# Redesigning a nanobody against an XRE family regulator

The target was a bacterial transcriptional regulator of the XRE family, possibly just one domain of the full protein. The site was a patch of helices and short connecting loops in its N-terminal half.

Target sequence: MMDLIDIHLGRRLRRRRRILGLTQQQLAGACGVRFQQIQKYECAANRMSAARLWQLAEVLEVPVSYFYEGLGQDSNADKEPEPPEPYQGKETKDLIQAFYSLSERPRQRLLDLAKSLNETDSDVVGHAFP

Starting nanobody: EVQLVESGGGLVQAGGSLRLSCAASGFTFSKLVPYWYRQAPGKEREWVAAILPRGTTFYADSVKGRFTISRDNSKNTVYLQMNSLKPEDTAVYYCNVREISGGIITADYWGQGTQVTVSS

In silico complex, binder last:
């Protein structure tokens, strides 16, 4: 049975893991569990015990309260974009790396270009870089 | 201006050890997440290890038990101690540092890499 609280805890777990750039296997290894256990926590197929929640908080370097933030309030989850899976965001990683490899003035011009393209049809981006 | 400088690479016989260093300048290191990656010739870049601000470490299965990542925030330096080296550890090793704020990656810096060659 999937509980709304368990779903929320699983989403908070996934969010922290992803923002840290960790795969489910890497997190599982730090916790001494199989990666399928992390997968099941994140999709709320298994409940996290209080002891497990404590362990995950320690490993991910957050307070236990992190997992409960937003519960029962502001239910609009669409306001916070979900972080990408590690290496599934290769395009984003490559963009950030390329961006910061530029000196300050070209960086600003690239940012201005991206803003300009967003003010028009979003289909334009892929082949327009000068 | 942010710079990452790797050092400590070289040629070593199988079974040997090396310690890589990555010195960071131009920012405060204590809240950043440093990573080590490696890339062997003809292969994709592979994640090796990460260390979180409070010291929690994560490793690829291929290096777990042999490699140790550590950080010294007073020197803005991250280390990779590589023991029991194997020829398959031969690669260019890269230091990567991420800044995470507001739930997103706000900076992602790469060093130029240091060559590690393990002879059989």
């Amino acid at each position: 049975m999937m509980d709304l609280i368990d779903i929320h805890l699983g989403r908070r777990l996934r969010r922290r893991r992803r923002i840290l750039g960790l795969t489910q296997q890497q997190l599982a290894g730090a916790c001494g569990v199989r990666f399928q256990q992390i997968q099941k926590y994140e999709c709320a197929a298994n409940r996290m015990s209080a002891a497990r929640l404590w362990q995950l908080a320690e490993v991910l370097e957050v307070p236990v309260s992190y997992f409960y933030e937003g519960l029962g309030q502001d239910s609009n989850a669409d306001k916070e974009p979900e972080p990408p899976e590690p290496y599934q965001g290769k395009e984003t990683k490559d963009l950030i790396q390329a961006f910061y490899s530029l000196s300050e003035r070209p960086r600003q011009r690239l940012l201005d270009l991206a803003k300009s393209l967003n003010e028009t049809d979003s289909d334009v981006v892929g082949h327009a870089f000068p | 201006e942010v710079q990452l400088v790797e050092s400590g690479g070289g040629l070593v016989q199988a079974g040997g050890s090396l310690r890589l260093s990555c010195a960071a300048s131009g920012f405060t290191f204590s809240k950043l997440v440093p990573y080590w990656y490696r890339q062997a010739p003809g292969k994709e870049r592979e994640w090796v290890a990460a260390i979180l601000p409070r010291g929690t470490t994560f490793y690829a299965d291929s290096v777990k038990g042999r490699f140790t990542i550590s950080r010294d925030n007073s020197k803005n330096t991250v280390y990779l101690q590589m023991n029991s080296l194997k020829p398959e550890d031969t690669a260019v090793y890269y230091c990567n540092v991420r800044e995470i704020s507001g739930g997103i990656i706000t900076a992602d810096y790469w060093g130029q890499g240091t060559q590690v060659t393990v002879s059989s």

All structures and binding effects here came from computation, with nothing measured. Residues are numbered sequentially along each chain, not by an antibody scheme. Each round compared a variant with the parent, the best design up to that point.

## CDR1 and CDR3 near the target's Gly21

The first replacement was Y35Q in CDR1, where tyrosine hydrogen-bonded to the backbone of target Leu20. The variant came out level in the prediction, so the starting design remained the parent. Glutamine only grazed target Leu20 and Gly21, and binder Ile100 lost its packing against Leu20. Those contacts were apparently dispensable here.

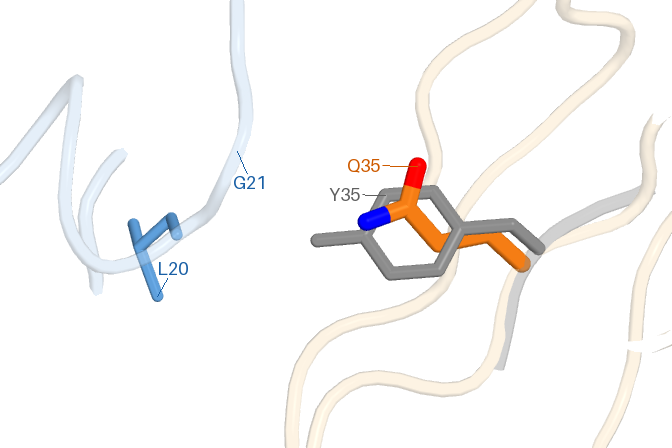
Y35Q beside target Leu20 and Gly21, with the old side chain gray, the new one orange and target residues blue. Only one of the repeated predictions is pictured each time, with dashes for its possible hydrogen bonds; only those that persist from model to model count as bonds in the text.

Round 2 made R98K/A107P in CDR3. Arg98 had brushed target Gly21, while Ala107 had no consistent contact. The prediction again showed a tie, and neither was kept. Lys98 sat near the like-charged target Lys93, Pro107 found no partner, and binder Ile100 came off target Ile19, all with little net effect.

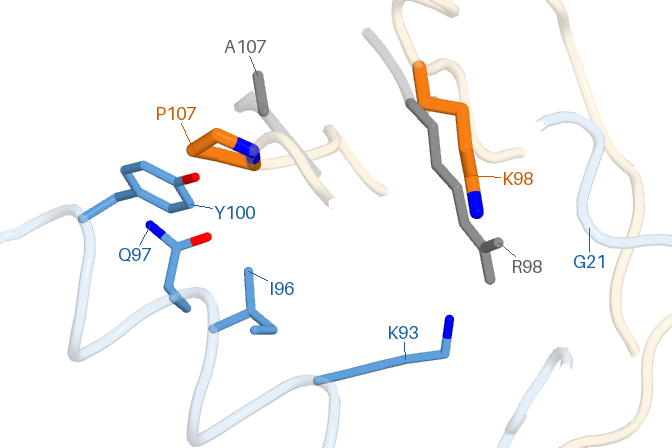
R98K/A107P with target Gly21, Lys93, Ile96, Gln97 and Tyr100.

## CDR2 and the tip of CDR3

Round 3 combined T56M/G103E. In CDR2, Thr56 lay against target Val59 and Glu61, hydrogen-bonding to Glu61 through both backbone and side chain. In CDR3, Gly103 skimmed target Arg15 and Ile19. This pair came out ahead in the prediction and became the parent. The binder repositioned, with Met56 keeping the packing and backbone bond, and Glu103 forming salt bridges to target Arg12 and Arg15. Placing an acid beside those arginines plausibly helped, though this round could not separate the replacements.

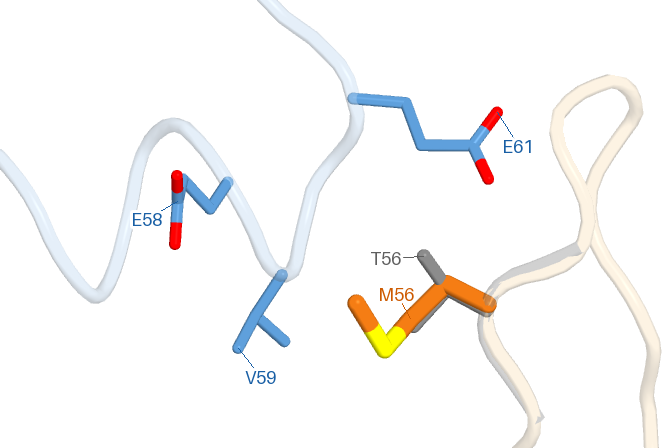
T56M with target Glu58, Val59 and Glu61.

Next came L52F/F58L in CDR2. Leu52 nestled against target Leu20, Leu60 and Glu61, and Phe58 covered target Leu22, Ala30 and Val59. The variant fell far behind in the prediction and was dropped. In a shifted pose, Phe52 reached Leu22 but lost Leu60, while Leu58 retained only Leu22. Binder Arg54 also lost its salt bridge to target Glu61, and binder Ile100 left Leu20. Both new residues were hydrophobic, so shape was the likely problem.

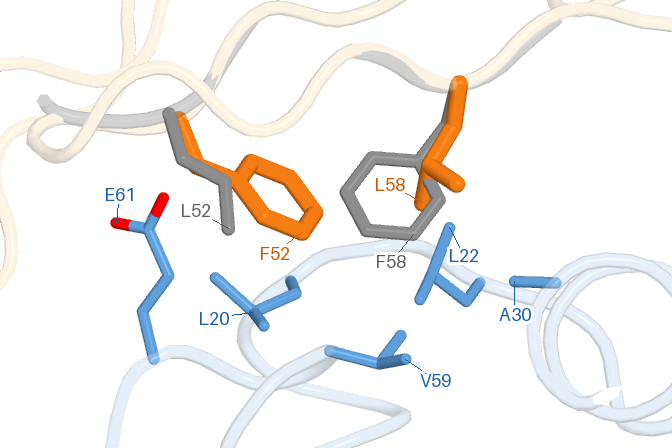
L52F/F58L with target Leu20, Leu22, Ala30, Val59 and Glu61, the old binder overlaid on the new pose.

Round 5 changed that same leucine alone, with L52R. Far behind was the predicted result, and the parent stayed. No reliable binding arrangement emerged. A long, charged side chain probably suited the space between the target's leucines poorly, even with Glu61 nearby.

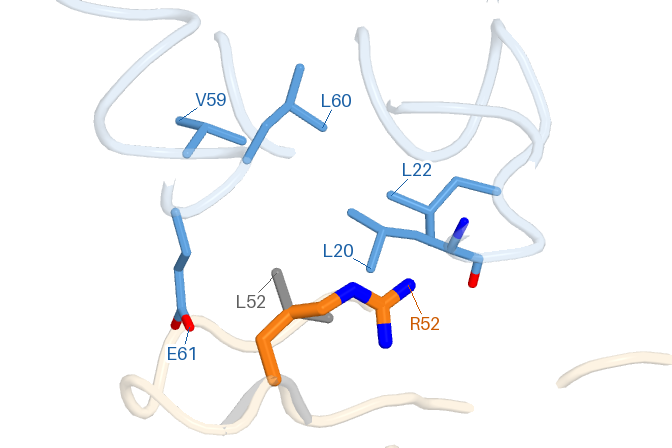
L52R overlaid on the parent's pose, with target Leu20, Leu22, Val59, Leu60 and Glu61.

P53S followed, at a proline that only lightly touched target Glu61. It came out behind in the prediction and was discarded. The pose moved, although Ser53 gained a backbone hydrogen bond to Glu61. Proline restricts backbone motion, and its hold on CDR2 may have been worth more than the added bond.

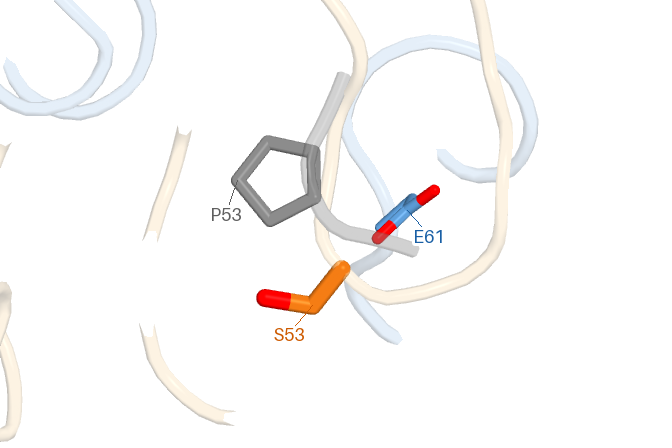
P53S beside target Glu61.

Round 7 made R54K/I104V. Arg54 met target Glu61 through packing, a backbone hydrogen bond and a salt bridge, while Ile104 grazed target Ile19. The prediction could hardly separate variant from parent, which was retained. Lys54 kept everything but the salt bridge, suggesting that bridge was not essential, and Val104 still grazed Ile19. As the pose adjusted, binder Glu103 packed against target Tyr66 but also approached the acidic Glu80.

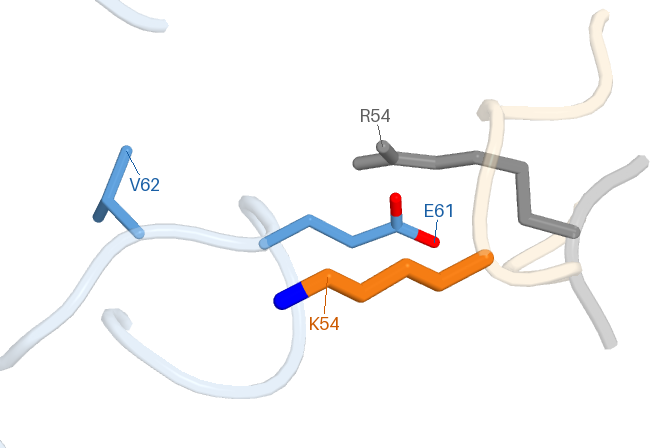
R54K with target Glu61 and Val62.

## The face spanning the target's Arg12 to Gly21

Round 8 returned to Y35Q, now on the parent carrying Met56 and Glu103, again removing the tyrosine's bond to the backbone of target Leu20. This time it came out ahead in the prediction and was carried forward. Gln35 still only grazed target Leu20 and Gly21, but the binder settled differently. Its Arg98 hydrogen-bonded to the backbone of target Ile19, and its Glu103 to target Tyr66. The smaller side chain may have allowed this seating once Glu103 was present, a reminder that a replacement's value depends on its parent.

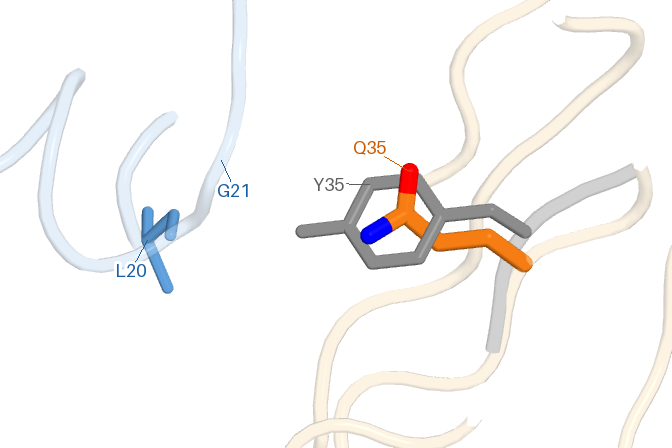
Y35Q in the later parent, with target Leu20 and Gly21.

E103Y then replaced the glutamate that bridged target Arg12 and Arg15 and bonded to Tyr66. The prediction put it far behind, so glutamate stayed. Tyr103 merely brushed target Arg15 and Pro83. The binder shifted, losing Arg98's bond to target Ile19 and Ile100's packing on target Leu20. This single change supported the idea that a negative charge here anchored CDR3.

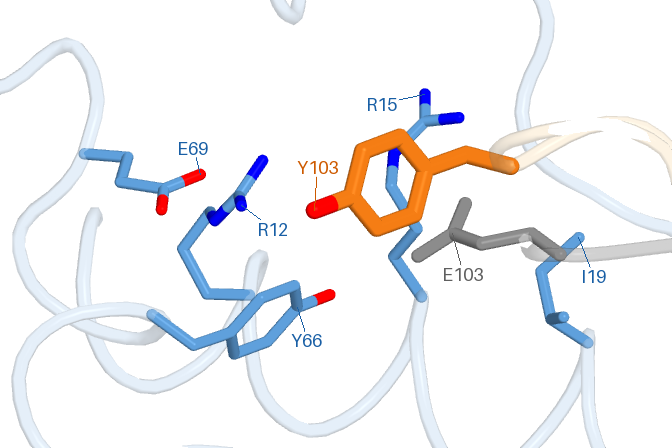
E103Y with target Arg12, Arg15, Ile19, Tyr66 and Glu69.

Round 10 tried N96Y at the base of CDR3, where asparagine had no regular contact. It finished behind in the prediction and was not kept. Tyr96 skimmed target Gly21 and Pro86. In the altered pose, binder Val33, Gln35 and Tyr37 gained contacts with target Leu20, Gly21 and Tyr87 respectively. However, binder Arg98, Ile100 and Glu103 lost interactions with target Ile19, Leu20 and Arg15. The bulky ring seemingly traded away the more useful CDR3 contacts.

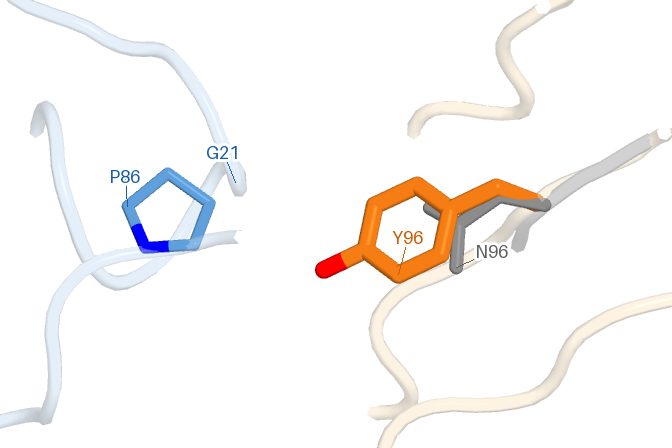
N96Y with target Gly21 and Pro86, the old binder overlaid on the new pose.

## Around the target's Glu61, and the neighbouring binder loops

In K31R/M56T, CDR1's Lys31 had no steady partner, while Met56 lay along target Glu58, Val59 and Glu61. The pair came out even in the prediction, leaving the parent unchanged. Arg31 found no partner either. Thr56 lost Glu58 but restored the side-chain hydrogen bond to Glu61. Methionine and threonine thus looked interchangeable, pointing to Glu103 as the likelier source of round 3's gain.

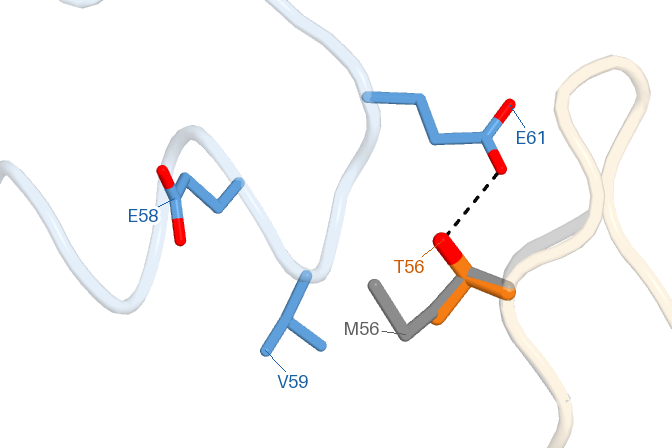
M56T with target Glu58, Val59 and Glu61, the old binder overlaid on the new pose.

Round 12 made R54L/I105T. In this parent, Arg54 packed and backbone-bonded with target Glu61, and Ile105 rested on target Ile19. The variant landed behind in the prediction and was set aside. Leu54 preserved those Glu61 contacts, while Thr105 exchanged packing for a hydrogen bond to Ile19's backbone. Binder Arg98 lost its own bond there and lay against target Leu20 and Gly21. Either reduced hydrophobic cover on Ile19 or the missing positive charge near Glu61 could have been responsible.

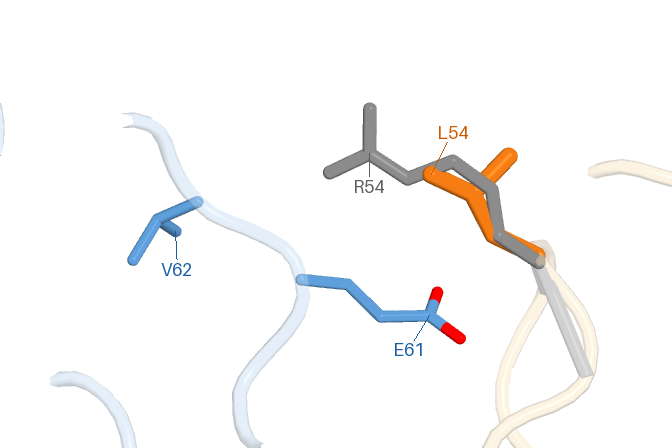
R54L with target Glu61 and Val62.

P53R/M56T altered the proline grazing target Glu61 and the methionine along target Glu58, Val59 and Glu61. It came out far behind in the prediction, and the parent stood. Arg53 scarcely touched Glu61, Thr56 behaved as in round 11, and binder Glu103 lost its bond to target Tyr66 as the pose moved. Since threonine had been tolerated, suspicion fell on position 53, where serine had also trailed proline.

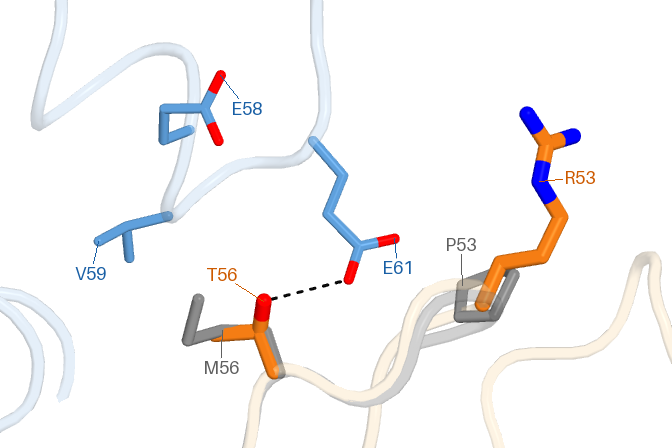
P53R/M56T with target Glu58, Val59 and Glu61, the old binder overlaid on the new pose.

Round 14 paired L52I/R54D, changing the leucine against target Leu20, Leu60 and Glu61 and the arginine beside Glu61. The prediction left this variant far behind, and it was discarded. It yielded no dependable pose. Isoleucine's branch near the backbone may have fitted poorly, and aspartate may have repelled Glu61, but their effects could not be separated.

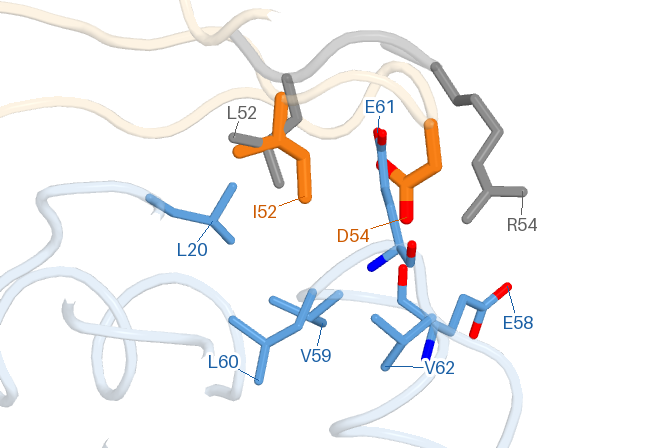
L52I/R54D overlaid on the parent's pose, with target Leu20 and Glu58 through Val62.

K31R/P34L changed two CDR1 residues, neither in steady contact with the target. The pair came out ahead in the prediction and became the parent. The pose shifted, yet neither new side chain gained a lasting partner, so contacts did not explain the result. Arg31 had appeared in round 11's tie, hinting that Leu34 mattered, perhaps through loop shape, but it was never tested alone.

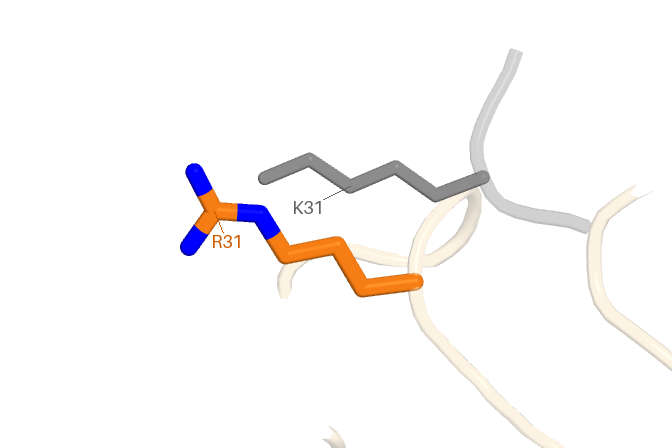
K31R, with no target residue close enough to be drawn.

Round 16 made G55L/M56R. Both old residues bonded to target Glu61 through their backbones, and Met56 also packed against target Val59 and Glu61. Predicted binding put the variant far behind, and neither replacement was kept. Those contacts survived, and Arg56 even added a salt bridge to target Glu58, but the binder shifted and its Glu103 left target Ile19. Glycine allows turns that leucine resists, so loop strain was one possible cause, though arginine could also have contributed.

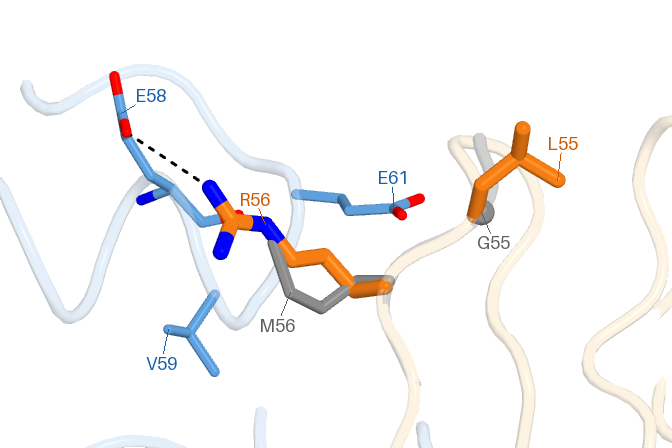
G55L/M56R with target Glu58, Val59 and Glu61, the old binder overlaid on the new pose.

L52Y/I105V changed the leucine against target Leu20, Leu60 and Glu61, along with the isoleucine on target Ile19. This variant came out far behind in the prediction and was dropped. No trustworthy pose was found. Valine may have thinned the packing, but every variant lacking Leu52 had trailed badly, suggesting a close requirement for leucine's shape.

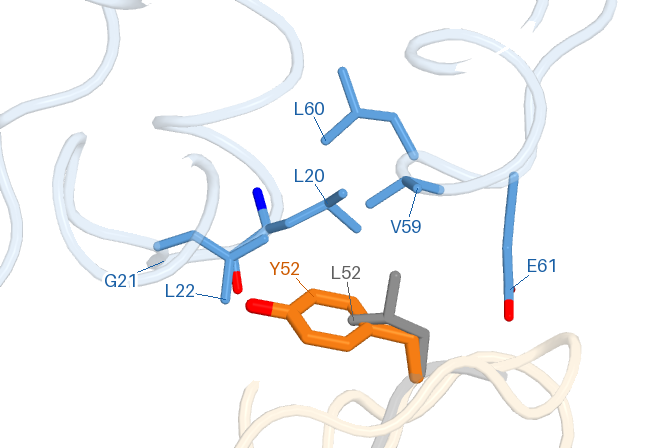
L52Y overlaid on the parent's pose, with target Leu20 through Leu22 and Val59 through Glu61.

## What the target wanted from a binder

The best design came from round 15 and carried K31R/P34L/Y35Q/T56M/G103E. It came out far ahead of the start in the prediction, with a confidently modelled interface.

Final nanobody: EVQLVESGGGLVQAGGSLRLSCAASGFTFSRLVLQWYRQAPGKEREWVAAILPRGMTFYADSVKGRFTISRDNSKNTVYLQMNSLKPEDTAVYYCNVREISGEIITADYWGQGTQVTVSS

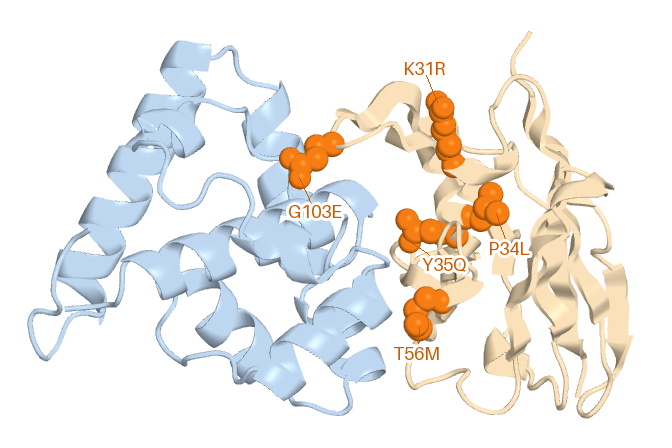
The final complex, with the target pale blue, the binder pale orange and side chains differing from the start as orange spheres.

The predictions favored a fitted hydrophobic core, with binder Leu52 against target Leu20 and Leu60, Phe58 over target Leu22, Ala30 and Val59, and Ile100 and Ile105 on target Ile19. Binder positions 54 to 56 held target Glu61 through backbone hydrogen bonds, in a loop that fared best with Pro53 and Gly55. Arginine or lysine suited position 54, and methionine or threonine suited 56.

They also favored glutamate at binder position 103, facing target Arg12, Arg15 and Tyr66. With it present, glutamine was preferred to tyrosine at 35, and binder Arg98 reached the backbone of target Ile19.

The changes to avoid, by these predictions, were replacing binder Leu52 or Pro53 and putting tyrosine at 96 or 103. Leu55, Arg56, Leu58, Thr105, Val105 and leucine or aspartate at 54 were suspect, though tested only in pairs. An added hydrogen bond or salt bridge was no guarantee of better predicted binding when the rest of the binder moved.